User: The target is Jacalin-related lectin 9-like, from Caryophyllales.

Target sequence: MLKVGPFPSPNRVYSTNNKEGMEIVVWDEKKEKGKLAQMFISYDSQCINSLAFQYIEGDQFTLSPIFGSQNLDAPNFETVTFMDGSDNEYYITRVSGSHGIIDNQKARGLKTLTIETNEKTYGPFGYPYSDTNFNISLGFGDQFGGFHGTASSDIIKSIGVGR

Starting minibinder: MAEALKAAFRMTQRVVDDLDAFKAKFPSQAKKAGRLKHRMLRLASRFSRLAEEYDRTGSQEVLRQMAEIRRQMEEVAEEAKRLAAL

In silico complex, binder last:
């Protein structure tokens, strides 16, 4: 199993001086059974605040925990639907975005997220003015093995993919 | 549309929790729980697509379709709640 990321790298995530003792949650959703059907994204104009994932395989339905901000206070909330149980096969071809210092959090984390599939592009979500500084190309075919990353109680701090 | 999408997400979370509780109490009915979860997923997905369309067009027909989908989601949520209470 090959992992790409997370972005930013782990040592940048854990080297923050802005909040001593802040709990960092590490997640790795690539072990989940089934195909990623929906993704739930809360964000503001500066960053990605929360992620949650919904999977389907046969008649089995699985909803991940909310990673990041639990109270969903951010002004924007998007439900990205990759499949609704009867759609043609999709696959994710690219995950990209930006990371850096998030001004309204005074912390480093995930600022912008875009997800491309063979069907369409979702996003960009989050901060609209950063240059892309990470870009995970999965190419043609179903090479996506799930998302992984880290979060605090306020934001998504890093994201990567497995193959 | 953000508040409507949050409400739909919260309703979906509640349905999953209720149907998991039902399945745990009545394992022989796991397939029924699965069918209701799948129906909720499809309704929630369609609701999200309609919200995107409404943001783009302002169409009153799209808004009417969203209201109908919300009604169907509420029906699933009420059934899940009833099953969880058994």
């Amino acid at each position: 199993m090959l992992k790409v990321g997370p972005f930013p790298s782990p040592n940048r995530v854990y080297s923050t001086n802005n909040k001593e003792g802040m709990e960092i949650v590490v997640w790795d959703e690539k072990k989940e059974k089934g195909k990623l059907a929906q993704m739930f994204i809360s964000y503001d104009s500066q960053c990605i605040n929360s992620l949650a994932f919904q999977y389907i395989e046969g008649d089995q339905f699985t909803l991940s925990p909310i990673f990041g901000s639990q109270n969903l206070d951010a002004p924007n909330f998007e439900t990205v639907t990759f499949m609704d149980g009867s759609d043609n096969e999709y696959y994710i071809t690219r995950v990209s975005g930006s990371h850096g210092i998030i001004d309204n959090q005074k912390a480093r984390g995930l600022k912008t997220l875009t997800i491309e599939t063979n069907e369409k592009t979702y996003g960009p979500f989050g901060y609209p003015y950063s240059d892309t500084n990470f870009n995970i190309s999965l190419g043609f075919g179903d090479q996506f093995g799930g998302f992984h990353g880290t979060a605090s109680s306020d934001i998504i701090k890093s994201i990567g993919v497995g193959r | 549309m953000a508040e409507a999408l949050k409400a739909a997400f919260r309703m979906t979370q509640r349905v999953v929790d209720d149907l998991d509780a039902f399945k745990a109490k009545f394992p022989s009915q796991a397939k029924k729980a699965g069918r209701l979860k799948h129906r909720m997923l499809r309704l929630a997905s369609r609701f999200s697509r309609l919200a995107e369309e409404y943001d783009r067009t302002g169409s009153q027909e799209v808004l009417r379709q969203m209201a109908e989908i919300r009604r169907q989601m509420e029906e699933v949520a009420e059934e899940a709640k009833r099953l969880a209470a058994l």

Reply: All structures and binding outcomes here are computer predictions, not measurements.

User: What happens on changing the binder's phenylalanine 9 to methionine, glycine 34 to glutamate and lysine 37 to isoleucine?

Reply: The starting design has no reliable placement on the target, so these residues have no known partners. The modelled interaction gets weaker, and the binder remains unplaced.

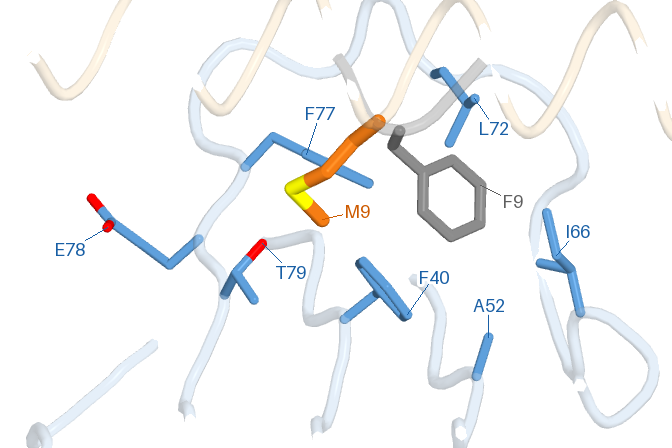
Phenylalanine 9 to methionine near target Phe40 and Phe77, with the old side chain gray, the new one orange and target residues blue. Each close-up shows one of several predicted models, with close polar atoms joined by dashes; only those that persist from model to model count as bonds in the text.

User: Back at the start, what about lysine 37 to valine, serine 45 to threonine and serine 48 to leucine?

Reply: Again there are no established contacts. This design also weakens the modelled interaction, with no dependable pose to show why.

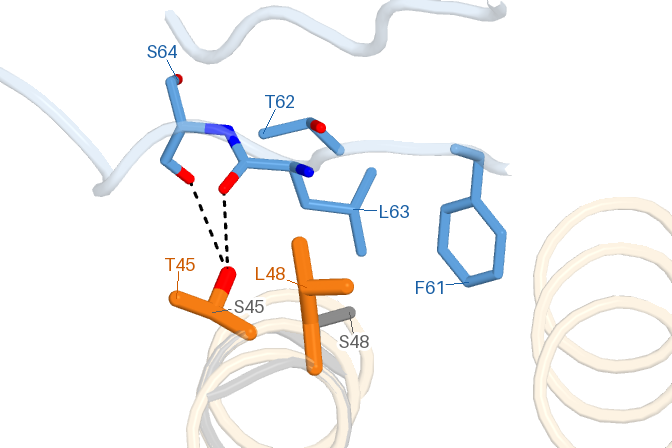
Serine 45 to threonine and serine 48 to leucine near target Phe61 and Leu63, with the old binder overlaid on the new pose.

User: And leucine 5 to phenylalanine with glutamate 52 to aspartate?

Reply: Neither has a known partner. The modelled interaction is weaker and the placement still uncertain, so the start remains the best design so far.

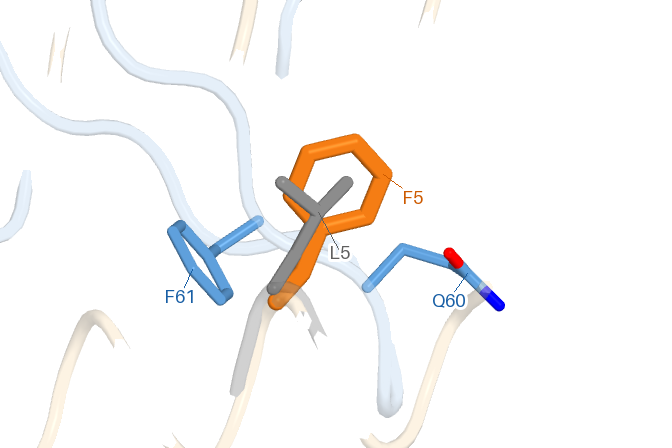
Leucine 5 to phenylalanine near target Gln60 and Phe61, with the old binder overlaid on the new pose.

User: How about arginine 10 to alanine, serine 45 to lysine and glutamate 52 to aspartate?

Reply: Their original contacts are likewise unknown. The result is a weaker modelled interaction, again without a credible pose.

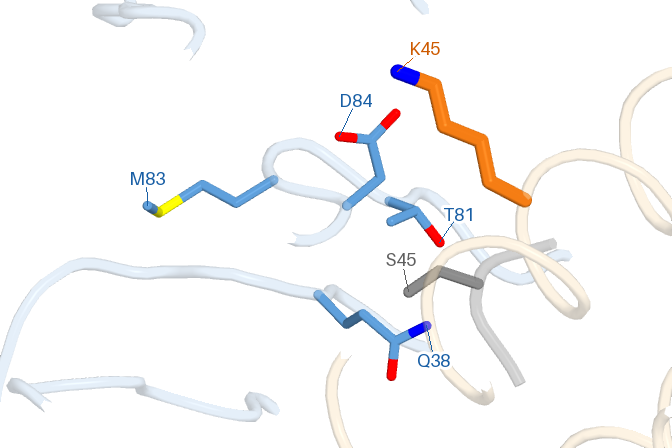
Serine 45 to lysine near target Gln38, Thr81 and Asp84.

User: What about lysine 6 to valine and alanine 44 to phenylalanine?

Reply: These sit on the first and second helices, without known partners. The modelled interaction gets much stronger, and a confident pose appears. Val6 rests against target Leu72 and Phe77, while Phe44 meets target Phe40. Covering these nonpolar residues probably anchors the helices, though the two changes aren't separated. This becomes the best design so far.

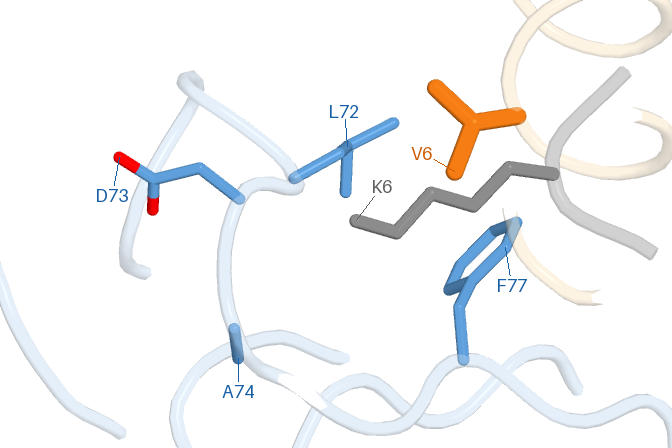
Lysine 6 to valine near target Leu72 and Phe77.

User: From there, what of phenylalanine 9 to tyrosine, arginine 10 to proline and glutamate 52 to isoleucine?

Reply: Phe9 nestles among target Phe40, Ala52, Leu63, Ile66 and Phe77. Arg10 hydrogen-bonds to the backbone of target Gln70 and touches Leu72, and Glu52 hydrogen-bonds to target Thr81. The modelled interaction becomes far weaker, and the pose is no longer reliable. A hydroxyl in a greasy pocket, a helix-breaking proline or lost hydrogen bonds could each be responsible.

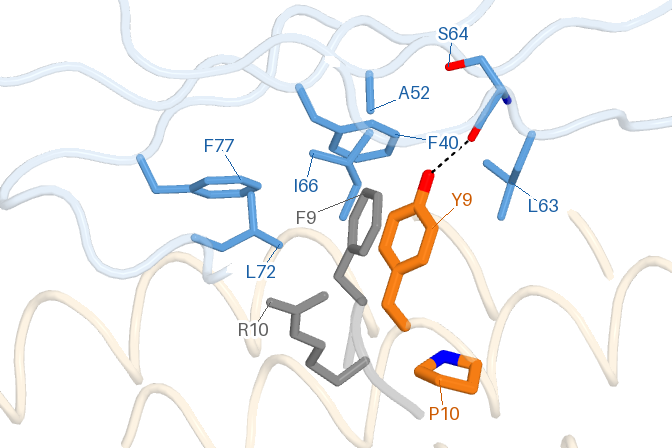
Phenylalanine 9 to tyrosine and arginine 10 to proline near target Phe40, Leu63 and Leu72.

User: Suppose instead we change arginine 10 to aspartate and serine 48 to phenylalanine?

Reply: Arg10 has those same contacts, while Ser48 hydrogen-bonds to target Gln38 and touches Thr79. The modelled interaction weakens sharply, leaving no trustworthy placement. Aspartate may be unable to replace arginine's long reach and hydrogen bond, and a ring at 48 may crowd the target's strands.

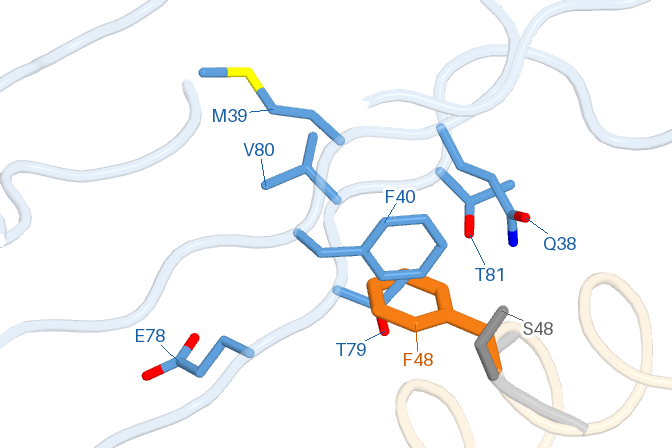
Serine 48 to phenylalanine near target Gln38 and Thr79, with the variant overlaid on the earlier pose.

User: What about lysine 37 to phenylalanine, histidine 38 to arginine and serine 45 to asparagine?

Reply: On the second helix, Lys37 has no steady partner, His38 hydrogen-bonds to target Gln60, and Ser45 hydrogen-bonds to target Gln38 and touches Phe61. The modelled interaction gets stronger, and all three changes carry forward. The pose shifts, with Phe37 lying against target Gln54, Ile56 and Phe61. Arg38 bonds to the backbone of target Gly58, and Asn45 to target Gln38 and Thr81. New aromatic packing and polar pairing plausibly outweigh the contacts lost in the shift.

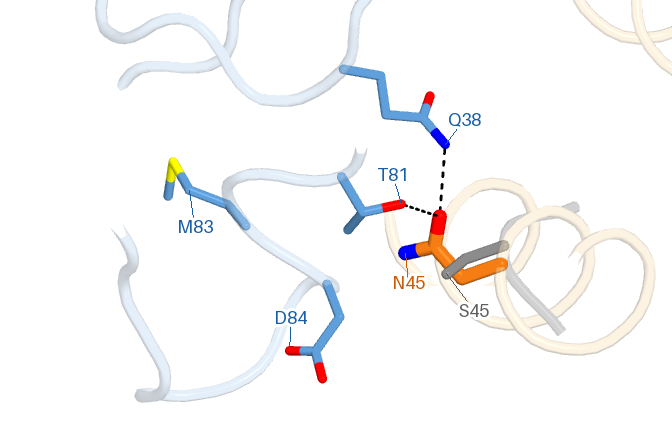
Serine 45 to asparagine near target Gln38 and Thr81, with the old binder overlaid on the new pose.

User: Then aspartate 20 to glutamine and alanine 85 to arginine?

Reply: Asp20 only grazes target Phe61, and Ala85, on the third helix, has no lasting contact. A stronger modelled interaction makes this the best design so far. Gln20 leans on target Phe61 and hydrogen-bonds to its backbone, perhaps because glutamine is longer and can donate a hydrogen bond. Arg85 finds no steady partner, though an indirect contribution remains possible.

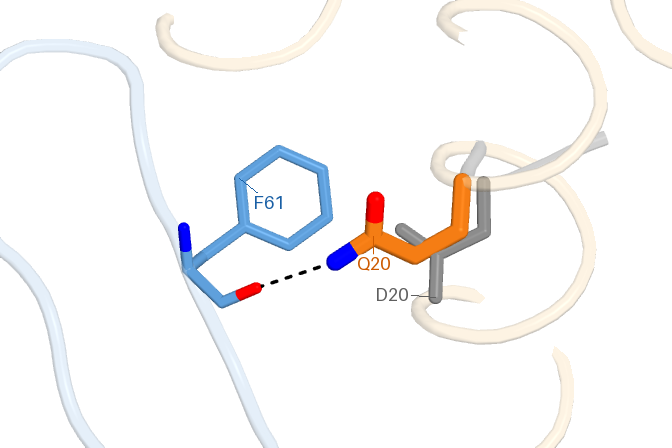
Aspartate 20 to glutamine beside target Phe61.

User: What do valine 6 to lysine and serine 48 to alanine do?

Reply: Val6 contacts target Leu72 and Phe77, and Ser48 now just brushes target Thr79. The modelled interaction is essentially unchanged, so neither change is kept. Lys6 preserves that packing and adds backbone hydrogen bonds to target Leu72 and Ala74, while Ala48 has no steady contact. Since the original lysine is tolerated, Phe44 may have mattered more than Val6 earlier.

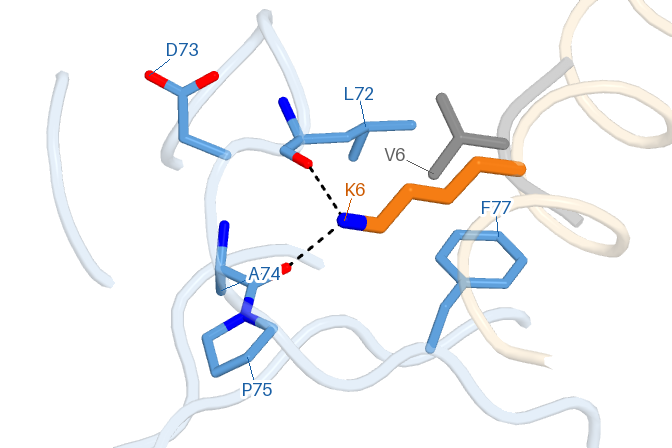
Valine 6 to lysine near target Leu72, Ala74 and Phe77.

User: And leucine 5 to valine with phenylalanine 37 to tyrosine?

Reply: Leu5 touches target Phe77, and Phe37 lies on target Gln54, Ile56 and Phe61. Here the modelled interaction gets much weaker. Both positions keep their partners, and Tyr37 even adds a hydrogen bond to target Gln54, so the contacts don't explain the loss. Burying a hydroxyl may be costly, or valine may suit the helix less well.

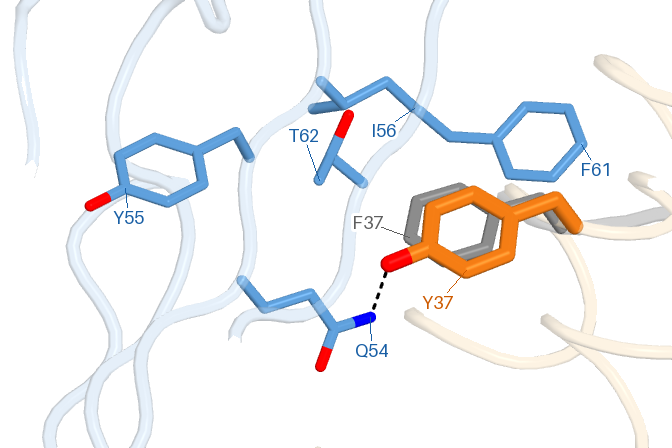
Phenylalanine 37 to tyrosine near target Gln54, Ile56 and Phe61.

User: How about phenylalanine 9 to serine, arginine 10 to glutamate and leucine 41 to phenylalanine?

Reply: Phe9 fills its nonpolar pocket, Arg10 holds the target's Gln70 backbone, and Leu41 skims target Gln38 and its surroundings. The modelled interaction is far weaker, with no dependable pose. Serine would leave the pocket largely empty, and glutamate cannot donate arginine's hydrogen bond, though the bulkier Phe41 could also contribute.

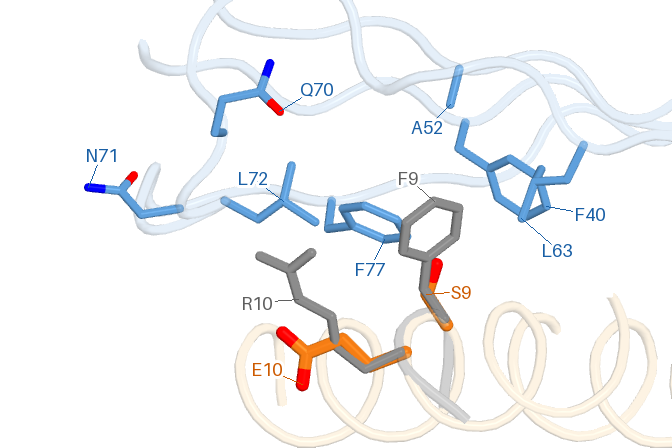
Phenylalanine 9 to serine and arginine 10 to glutamate near target Phe40, Gln70 and Phe77, with the variant overlaid on the earlier pose.

User: What about glycine 34 to alanine, methionine 40 to phenylalanine and serine 48 to alanine?

Reply: Gly34 lightly touches target Asp59 and Phe61, Met40 has no steady partner, and Ser48 brushes target Thr79. The modelled interaction strengthens, giving a new best design so far. Ala34 settles against target Asp59 and Phe61, and the binder's Lys23 gains a hydrogen bond to that aspartate's backbone. Positions 40 and 48 make no steady target contact. Alanine's methyl group may fill a gap and steady the helix, but its share isn't isolated.

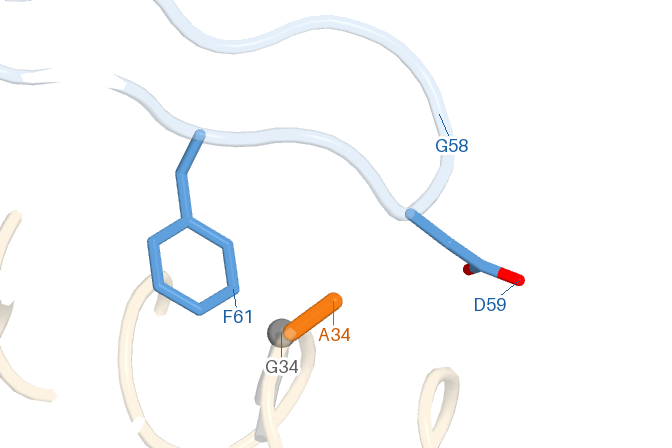
Glycine 34 to alanine near target Asp59 and Phe61.

User: From that design, what of phenylalanine 9 to leucine, arginine 10 to tyrosine and lysine 31 to arginine?

Reply: Phe9 and Arg10 sit as before, both touching target Leu72, and Lys31 rests on target Asp59. The modelled interaction gets weaker. Leu9 misses target Ala52 and Leu72, Tyr10 lacks the bond to target Gln70, and Arg31 hardly reaches target Asp59. The binder's Asn45 also loses hydrogen bonds, so several small losses probably add up.

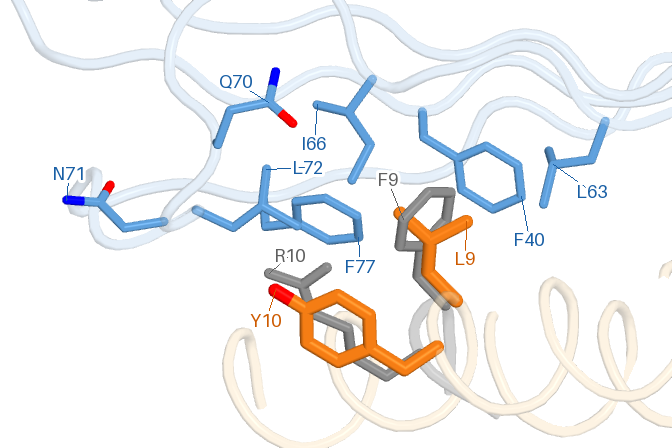
Phenylalanine 9 to leucine and arginine 10 to tyrosine near target Phe40, Gln70 and Leu72.

User: And phenylalanine 9 to leucine with arginine 42 to phenylalanine?

Reply: Phe9 occupies its pocket, and Arg42 lies against target Gly85. This pair weakens the modelled interaction too. Leu9 loses target Ala52, Ile66 and Leu72, while Phe42 only grazes target Asp84. Both Leu9 designs suggest that leucine underfills the pocket, although it is never changed alone.

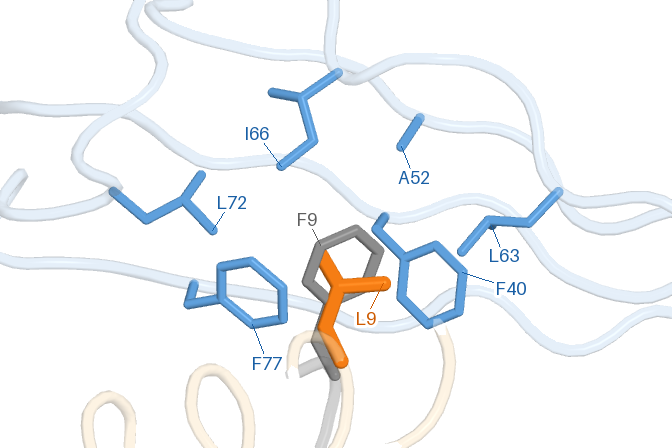
Phenylalanine 9 to leucine near target Phe40, Ala52, Ile66 and Leu72.

User: Which design is best overall, and what does this target want?

Reply: The design that introduces Ala34, Phe40 and Ala48 is best, with a much stronger modelled interaction than the start and a confident interface.

Final sequence: MAEALVAAFRMTQRVVDDLQAFKAKFPSQAKKAARLFRRFLRLFNRFARLAEEYDRTGSQEVLRQMAEIRRQMEEVAEEAKRLARL

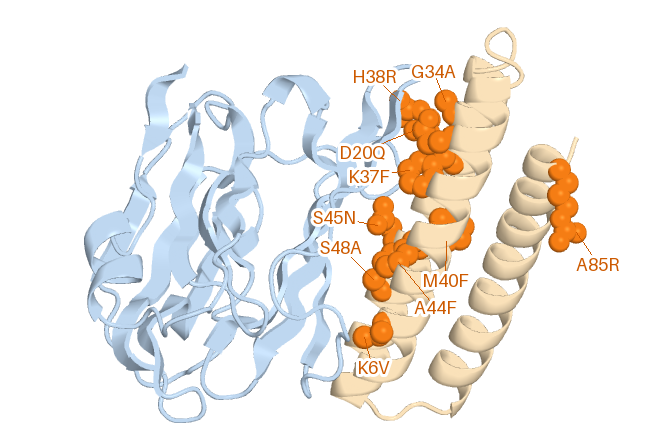
The final complex, with the target pale blue, the binder pale orange and side chains that differ from the start as orange spheres.

The predictions favor three phenylalanines on the binder: Phe9 in the pocket around target Phe40, Leu63 and Phe77, Phe44 against target Phe40 and Thr79, and Phe37 over target Ile56 and Phe61. Around them, they favor hydrogen-bond donors: Arg10, Gln20, Lys23 and Arg38 reaching the target's backbone, and Asn45 pairing with target Gln38 and Thr81. Small alanine suits position 34, and position 6 accepts valine or lysine.

They disfavor designs with smaller or more polar residues at 9, replacements for Arg10, a bulky ring at 48, or Tyr37 paired with Val5. Because the changes come in groups, these preferences for individual positions remain inferences.